# Binding the Strands and Loops of a Calx-beta Domain

How can a helical binder grip a surface that mixes exposed backbone, nonpolar patches and acidic side chains? It must cover the nonpolar groups while replacing the hydrogen bonds that polar groups lose when water leaves. A 73-residue minibinder faced this problem on a Calx-beta domain-containing protein.

Target sequence: MASGRLGTADLSAATITDVYTVPSSTLASVNISVCNRNASAVAIRIAVSDTAVTQGNDEFIEYGASIAGNGVLERTGIALDATKIVTVYSDTANVSVVVTGIEEAV

Starting binder: MSEKERRMRELFREMEKTQEKKQRKLKEWMERNGYTSTTFDGKKKETEESIKIRREMDREAREIMMRMMREMS

A model of the two together, with the target as the first chain:
């Protein structure tokens, strides 16, 4: 059982990135922090997905959310069942993602 | 299962319901605006409606997370 920092990523432009995958037999309650290291705004997407490479329209929790230059977007209270994946996409590079939270065995 | 564990599981499922509701609203918004999961078109951005969905659902999720934090202390 882990708590604290569960996953991190430095995003490439226009690339879907797996930041965190919940272990089997585990529930995770997480916060997601996205930091824009560019001087201008970026648009991002965040999904809770079943697979690393494909997200269904019903899996997004943010689509086209704007983060001001040098700004941060934080989402709290994200429920993840076993094996679910936090995937993040940014239109521009130099975007940092940190997933923090609590894993609970089930 | 302890009573604390049961309450934590109930809060988790409550948070999950809020998340599913947000996902449904966002999916409907995406469909009305011609977005799909396969269109990674950075030109399409959040609208007043999608921001409202985010604000409403994020408030609900934050409260549940705070209740979970209290249960852990």

The binder met the target with two helices and the loop between them. Each round made one replacement in the current lead, the best design up to that point. All structures and effects here were predicted by models, and none was tested experimentally.

## 1. Q23A

Binder Q23, in helix 1, hydrogen-bonded to the backbone of target E59 and lay against E59 and I61. Alanine was predicted to be deleterious. No reliable pose emerged, perhaps because a methyl group could not supply that hydrogen bond.

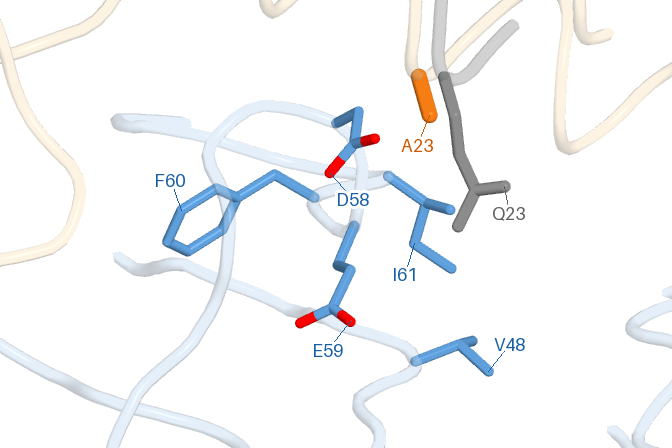
Q23A near target E59 and I61, with the old side chain gray, the new one orange and target residues blue. In every panel, a dashed line is a polar contact in that particular model; only those that persist from model to model count as bonds in the text.

## 2. E46L

In the binder's loop, E46 paired backbone to backbone with target G64, touched G64, A65 and S66, and hydrogen-bonded to the S66 backbone. The calculation disfavored leucine and left the pose uncertain. A hydrocarbon side chain could not accept a hydrogen bond, which may have mattered here.

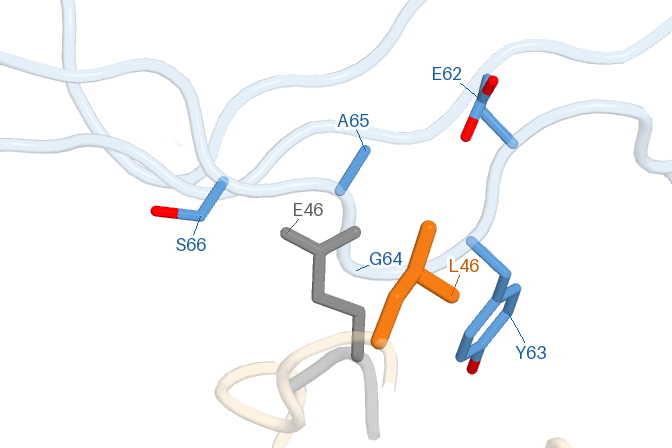
E46L beside target G64, A65 and S66.

## 3. L26Q

Binder L26, in helix 1, rested on target F60, I61 and E62. Glutamine was expected to reduce affinity. The complex could not be modelled with confidence, but a polar amide plausibly suited this largely nonpolar contact less well.

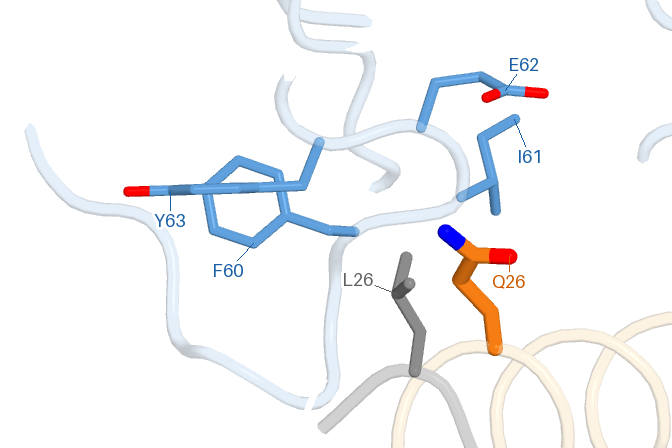
L26Q beside target F60, I61 and E62.

## 4. G42W

G42, in the binder's loop, only grazed target R45 and D91. Tryptophan was disfavored by the calculation, with no dependable pose. The indole may have been too bulky, or the loop may have needed glycine's backbone freedom.

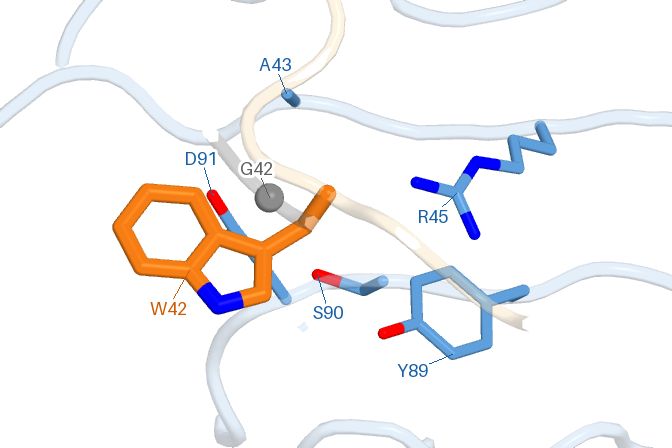
G42W, overlaid on the earlier design's pose, near target R45 and D91.

## 5. R62G

Binder R62, in helix 2, made only glancing contact with target T76. The prediction for glycine was deleterious, and the binder's placement became uncertain. So small a contact explained little; glycine may instead have destabilized the helix.

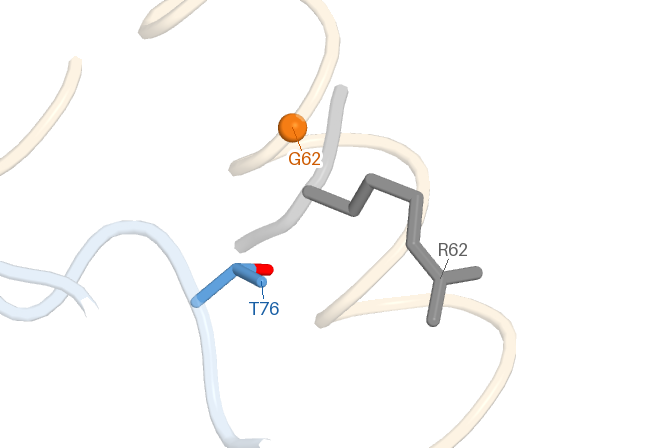
R62G near target T76.

## 6. E46R

Arginine was tried at binder E46, which lay along target G64 to S66. This replacement was expected to reduce affinity and gave no trustworthy pose. Like leucine, arginine lacked a side-chain acceptor for the target's backbone.

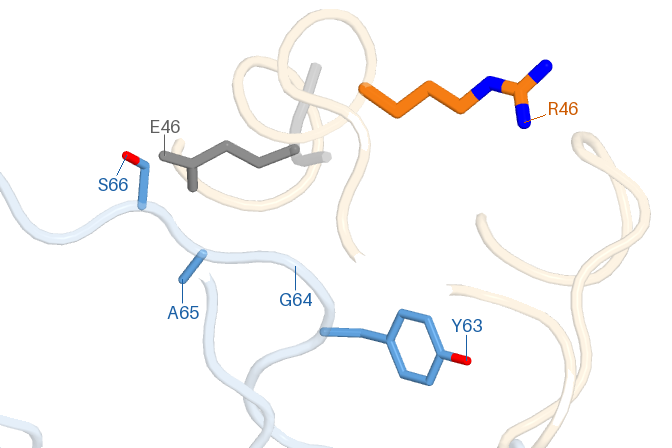
E46R beside target G64, A65 and S66.

## 7. S37A

Binder loop residue S37 hydrogen-bonded to the backbone of target Q55, touched G56 and F60, and bonded through its own backbone to N57. Alanine was expected to enhance affinity greatly, and this design became the current lead.

A37 kept the F60 contact and the N57 bond, and added a backbone hydrogen bond to target R45. Removing the hydroxyl may have let the loop settle differently. That apparently outweighed losing the Q55 bond and other contacts, including the bond from binder T39 to target Y63.

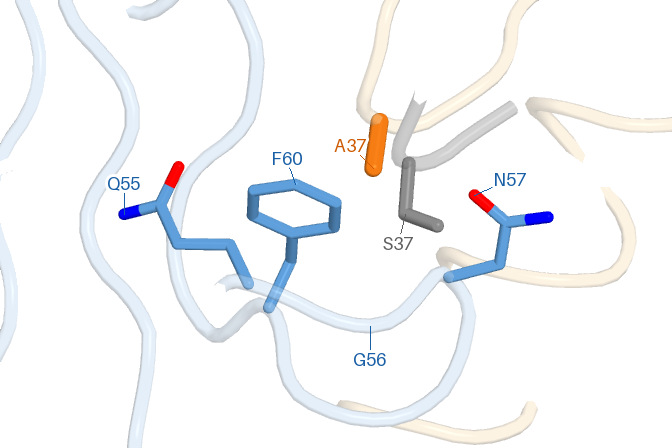
S37A among target Q55, G56, N57 and F60.

## 8. L26Y

In the current lead, binder L26 touched target F60 and I61. Tyrosine was predicted to be strongly deleterious. No convincing pose was found, suggesting that the site accommodated a large, polar-tipped ring poorly.

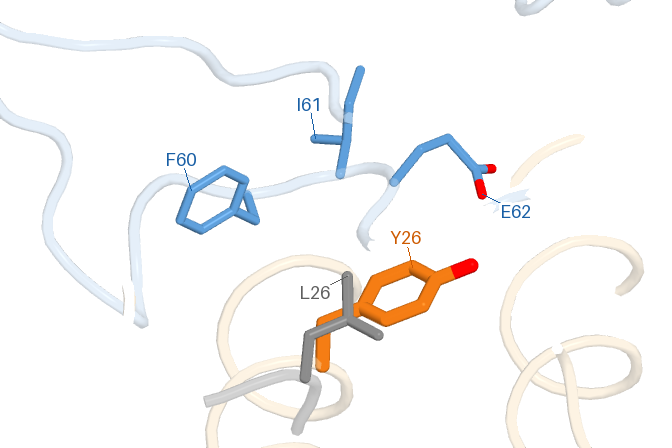
L26Y beside target F60, I61 and E62.

## 9. Y35L

Y35, in the binder's loop, leaned on target Y63. The calculation favored leucine, which joined A37 in the current lead. L35 still touched Y63, so this contact evidently needed neither a ring nor a hydroxyl. The contacts did not explain why leucine did better.

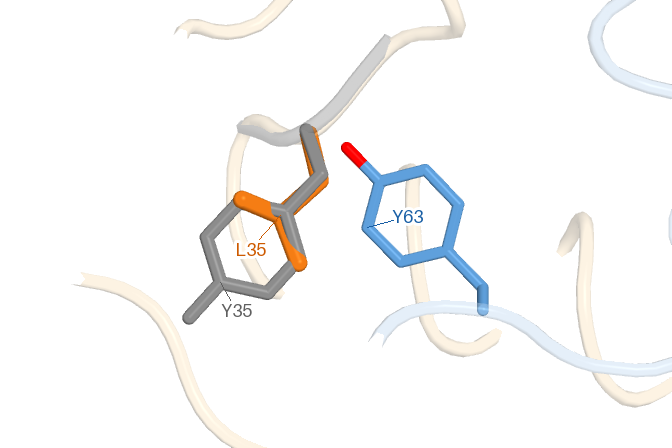
Y35L against target Y63.

## 10. Q23F

Binder Q23 still bonded to the backbone of target E59 and touched E59 and I61. Phenylalanine was expected to reduce affinity. Its ring reached target V48, D58, E59, F60 and I61, but the hydrogen bond was gone. Together with the alanine result, this suggested that the polar bond was worth more than broader packing.

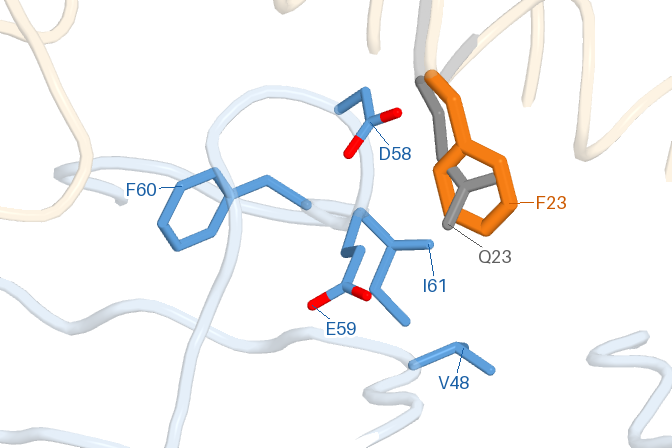
Q23F among target V48, D58, E59, F60 and I61.

## 11. M72A

Near the end of helix 2, binder M72 just brushed target I102. Alanine was predicted to be beneficial and was carried forward with L35 and A37.

A72 made no persistent target contact. Elsewhere, binder M15, Q19 and A61 gained packing on target S29, A79 and G77, respectively, while binder M30 lost touch with target N57. Binder E46 also ceased to lie near the like-charged target E62. The benefit was probably indirect, perhaps from a small shift of the helices.

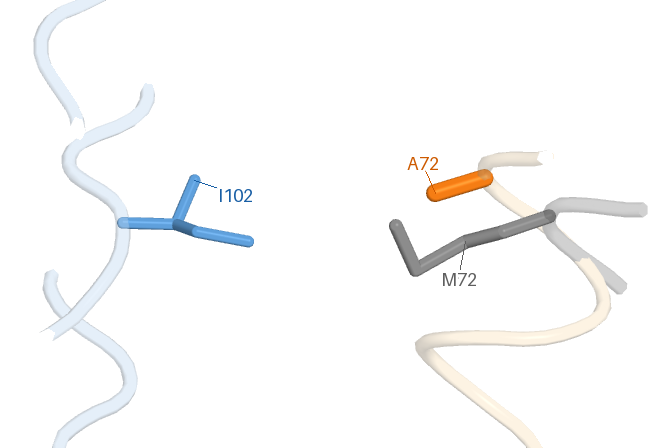
M72A near target I102.

## 12. L26F

By now binder L26 packed only against target I61. Phenylalanine was disfavored by the calculation. F26 touched target I61 and E62, but binder Q19 lost its packing on target I61 and A79, and binder M15 on target S29. Despite gains elsewhere, the larger ring seemed to unseat part of helix 1.

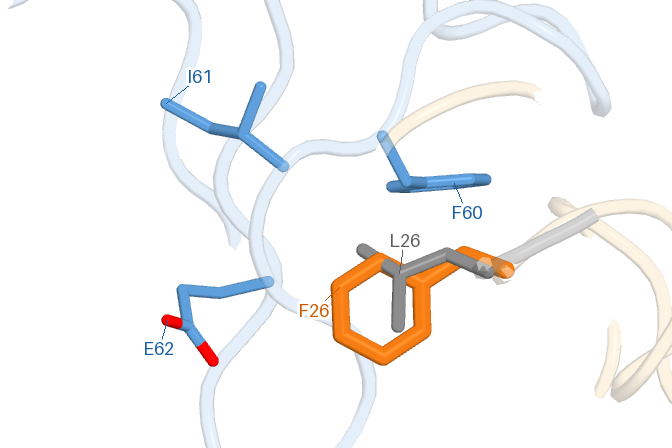
L26F beside target F60, I61 and E62.

## 13. K27E

Binder K27, in helix 1, lay against target N57 and D58. Glutamate was expected to reduce affinity sharply. E27 touched the same two residues, while binder Q19 lost contact with target I61. The likely cause was electrostatic, since a negative charge had replaced a positive one beside an acidic loop.

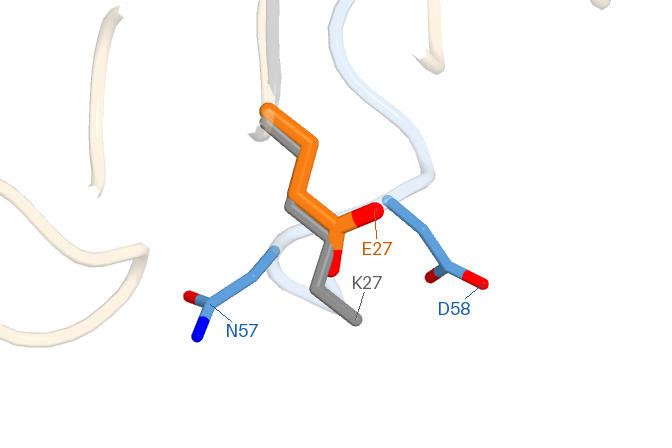
K27E beside target N57 and D58.

## 14. L26Y

Tyrosine was tried again at binder L26, now in a lead where that leucine touched only target I61. The replacement was predicted to be deleterious. Y26 retained this contact, but binder Q19 lost its own with I61, as it had with phenylalanine. All the variants here suggested a need for a nonpolar side chain of moderate size.

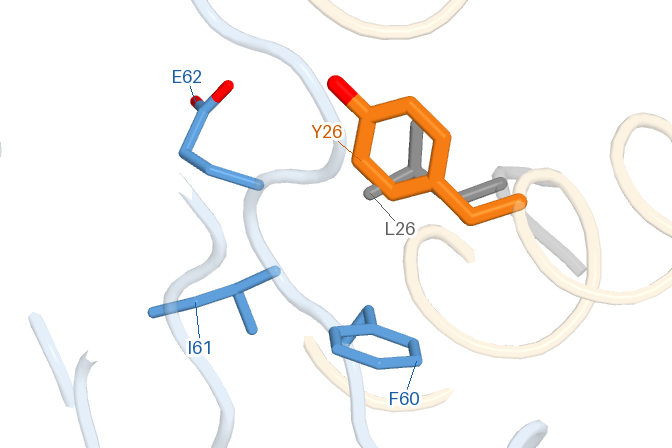
L26Y near target F60, I61 and E62.

## 15. E46D

Binder E46 hydrogen-bonded to the backbones of target G64 and S66 and packed against A65 and S66. The calculation disfavored aspartate. D46 preserved both bonds and the charge, yet no longer packed on S66. With the leucine and arginine results, this implied that both the carboxylate and glutamate's length mattered.

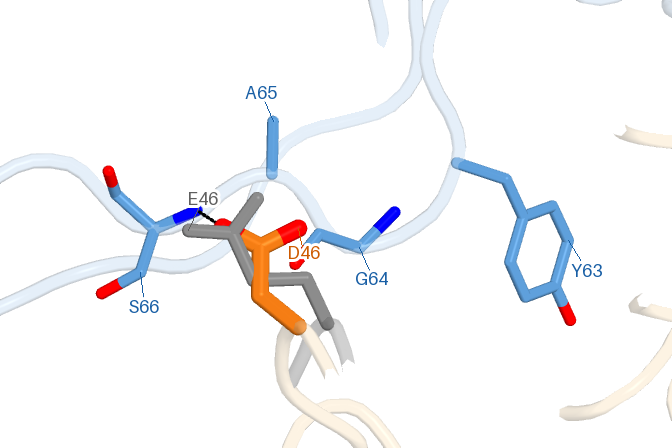
D46 replacing E46 beside target G64, A65 and S66.

## 16. F12K

Binder F12, in helix 1, covered target L27, A79 and L80. Lysine was expected to reduce affinity substantially. K12 formed a salt bridge with target E104 but left the nonpolar patch. Binder R9 also lost its contacts with target A105 and V106, and binder R13 its salt bridge to target D81. One new ion pair apparently could not replace a hydrophobic anchor.

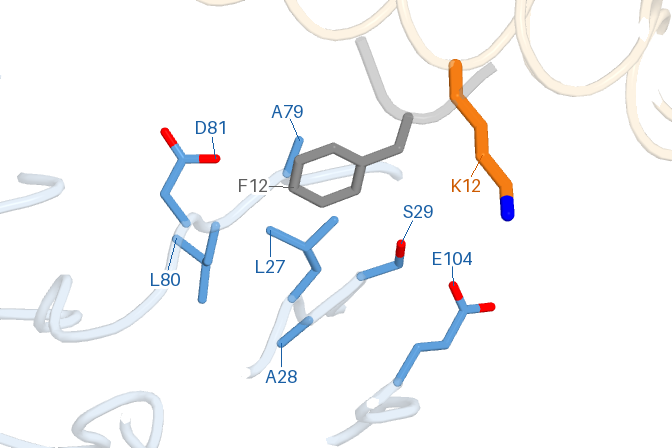
F12K near target L27, A79, L80 and E104.

## 17. F12Y

Tyrosine added just a hydroxyl to the binder F12 ring that rested on target L27, A79 and L80. The predicted effect was strongly deleterious. Y12 stayed on L27 and A79 but exchanged packing on L80 for a hydrogen bond to its backbone. Binder R9, M15 and Q19 each lost a packing contact. As with lysine, a polar group seemed to disturb the fit on this patch.

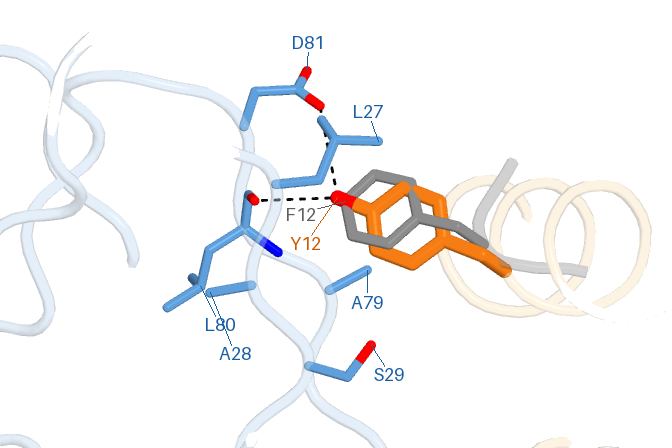
F12Y beside target L27, A79 and L80.

## What this target wants from a binder

The best design carried Y35L/S37A/M72A. The calculation strongly favored it over the starting binder, and its interface was modelled with confidence.

Final binder: MSEKERRMRELFREMEKTQEKKQRKLKEWMERNGLTATTFDGKKKETEESIKIRREMDREAREIMMRMMREAS

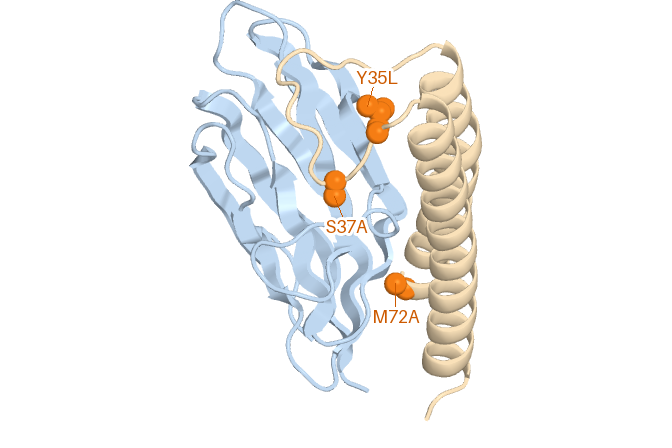
The final complex, with the target pale blue, the binder pale orange and side chains that differ from the start as orange spheres.

In helix 1, the predictions favored phenylalanine at binder position 12, on target L27, A79 and L80, and leucine at 26, on target I61. They also favored glutamine at 23, bonding to the target E59 backbone, and lysine at 27, beside target D58. In the binder's loop, they preferred leucine at 35 against target Y63, a small alanine at 37 against target F60, and glutamate at 46 along target G64 to S66. Position 72 needed no long side chain.

Modelled salt bridges joined binder R9 to target E104, R13 to target D81, K22 and R54 to target E62, and binder D58 to target R75, although none of these binder residues was varied.

The predictions argued against polar groups at binder position 12, rings or an amide at 26, negative charge at 27, tryptophan at 42 and glycine at 62. They also disfavored giving up the side-chain hydrogen bonds at 23 and 46, or shortening the latter residue. An added contact was no guarantee of higher predicted affinity, especially when neighboring residues lost their hold.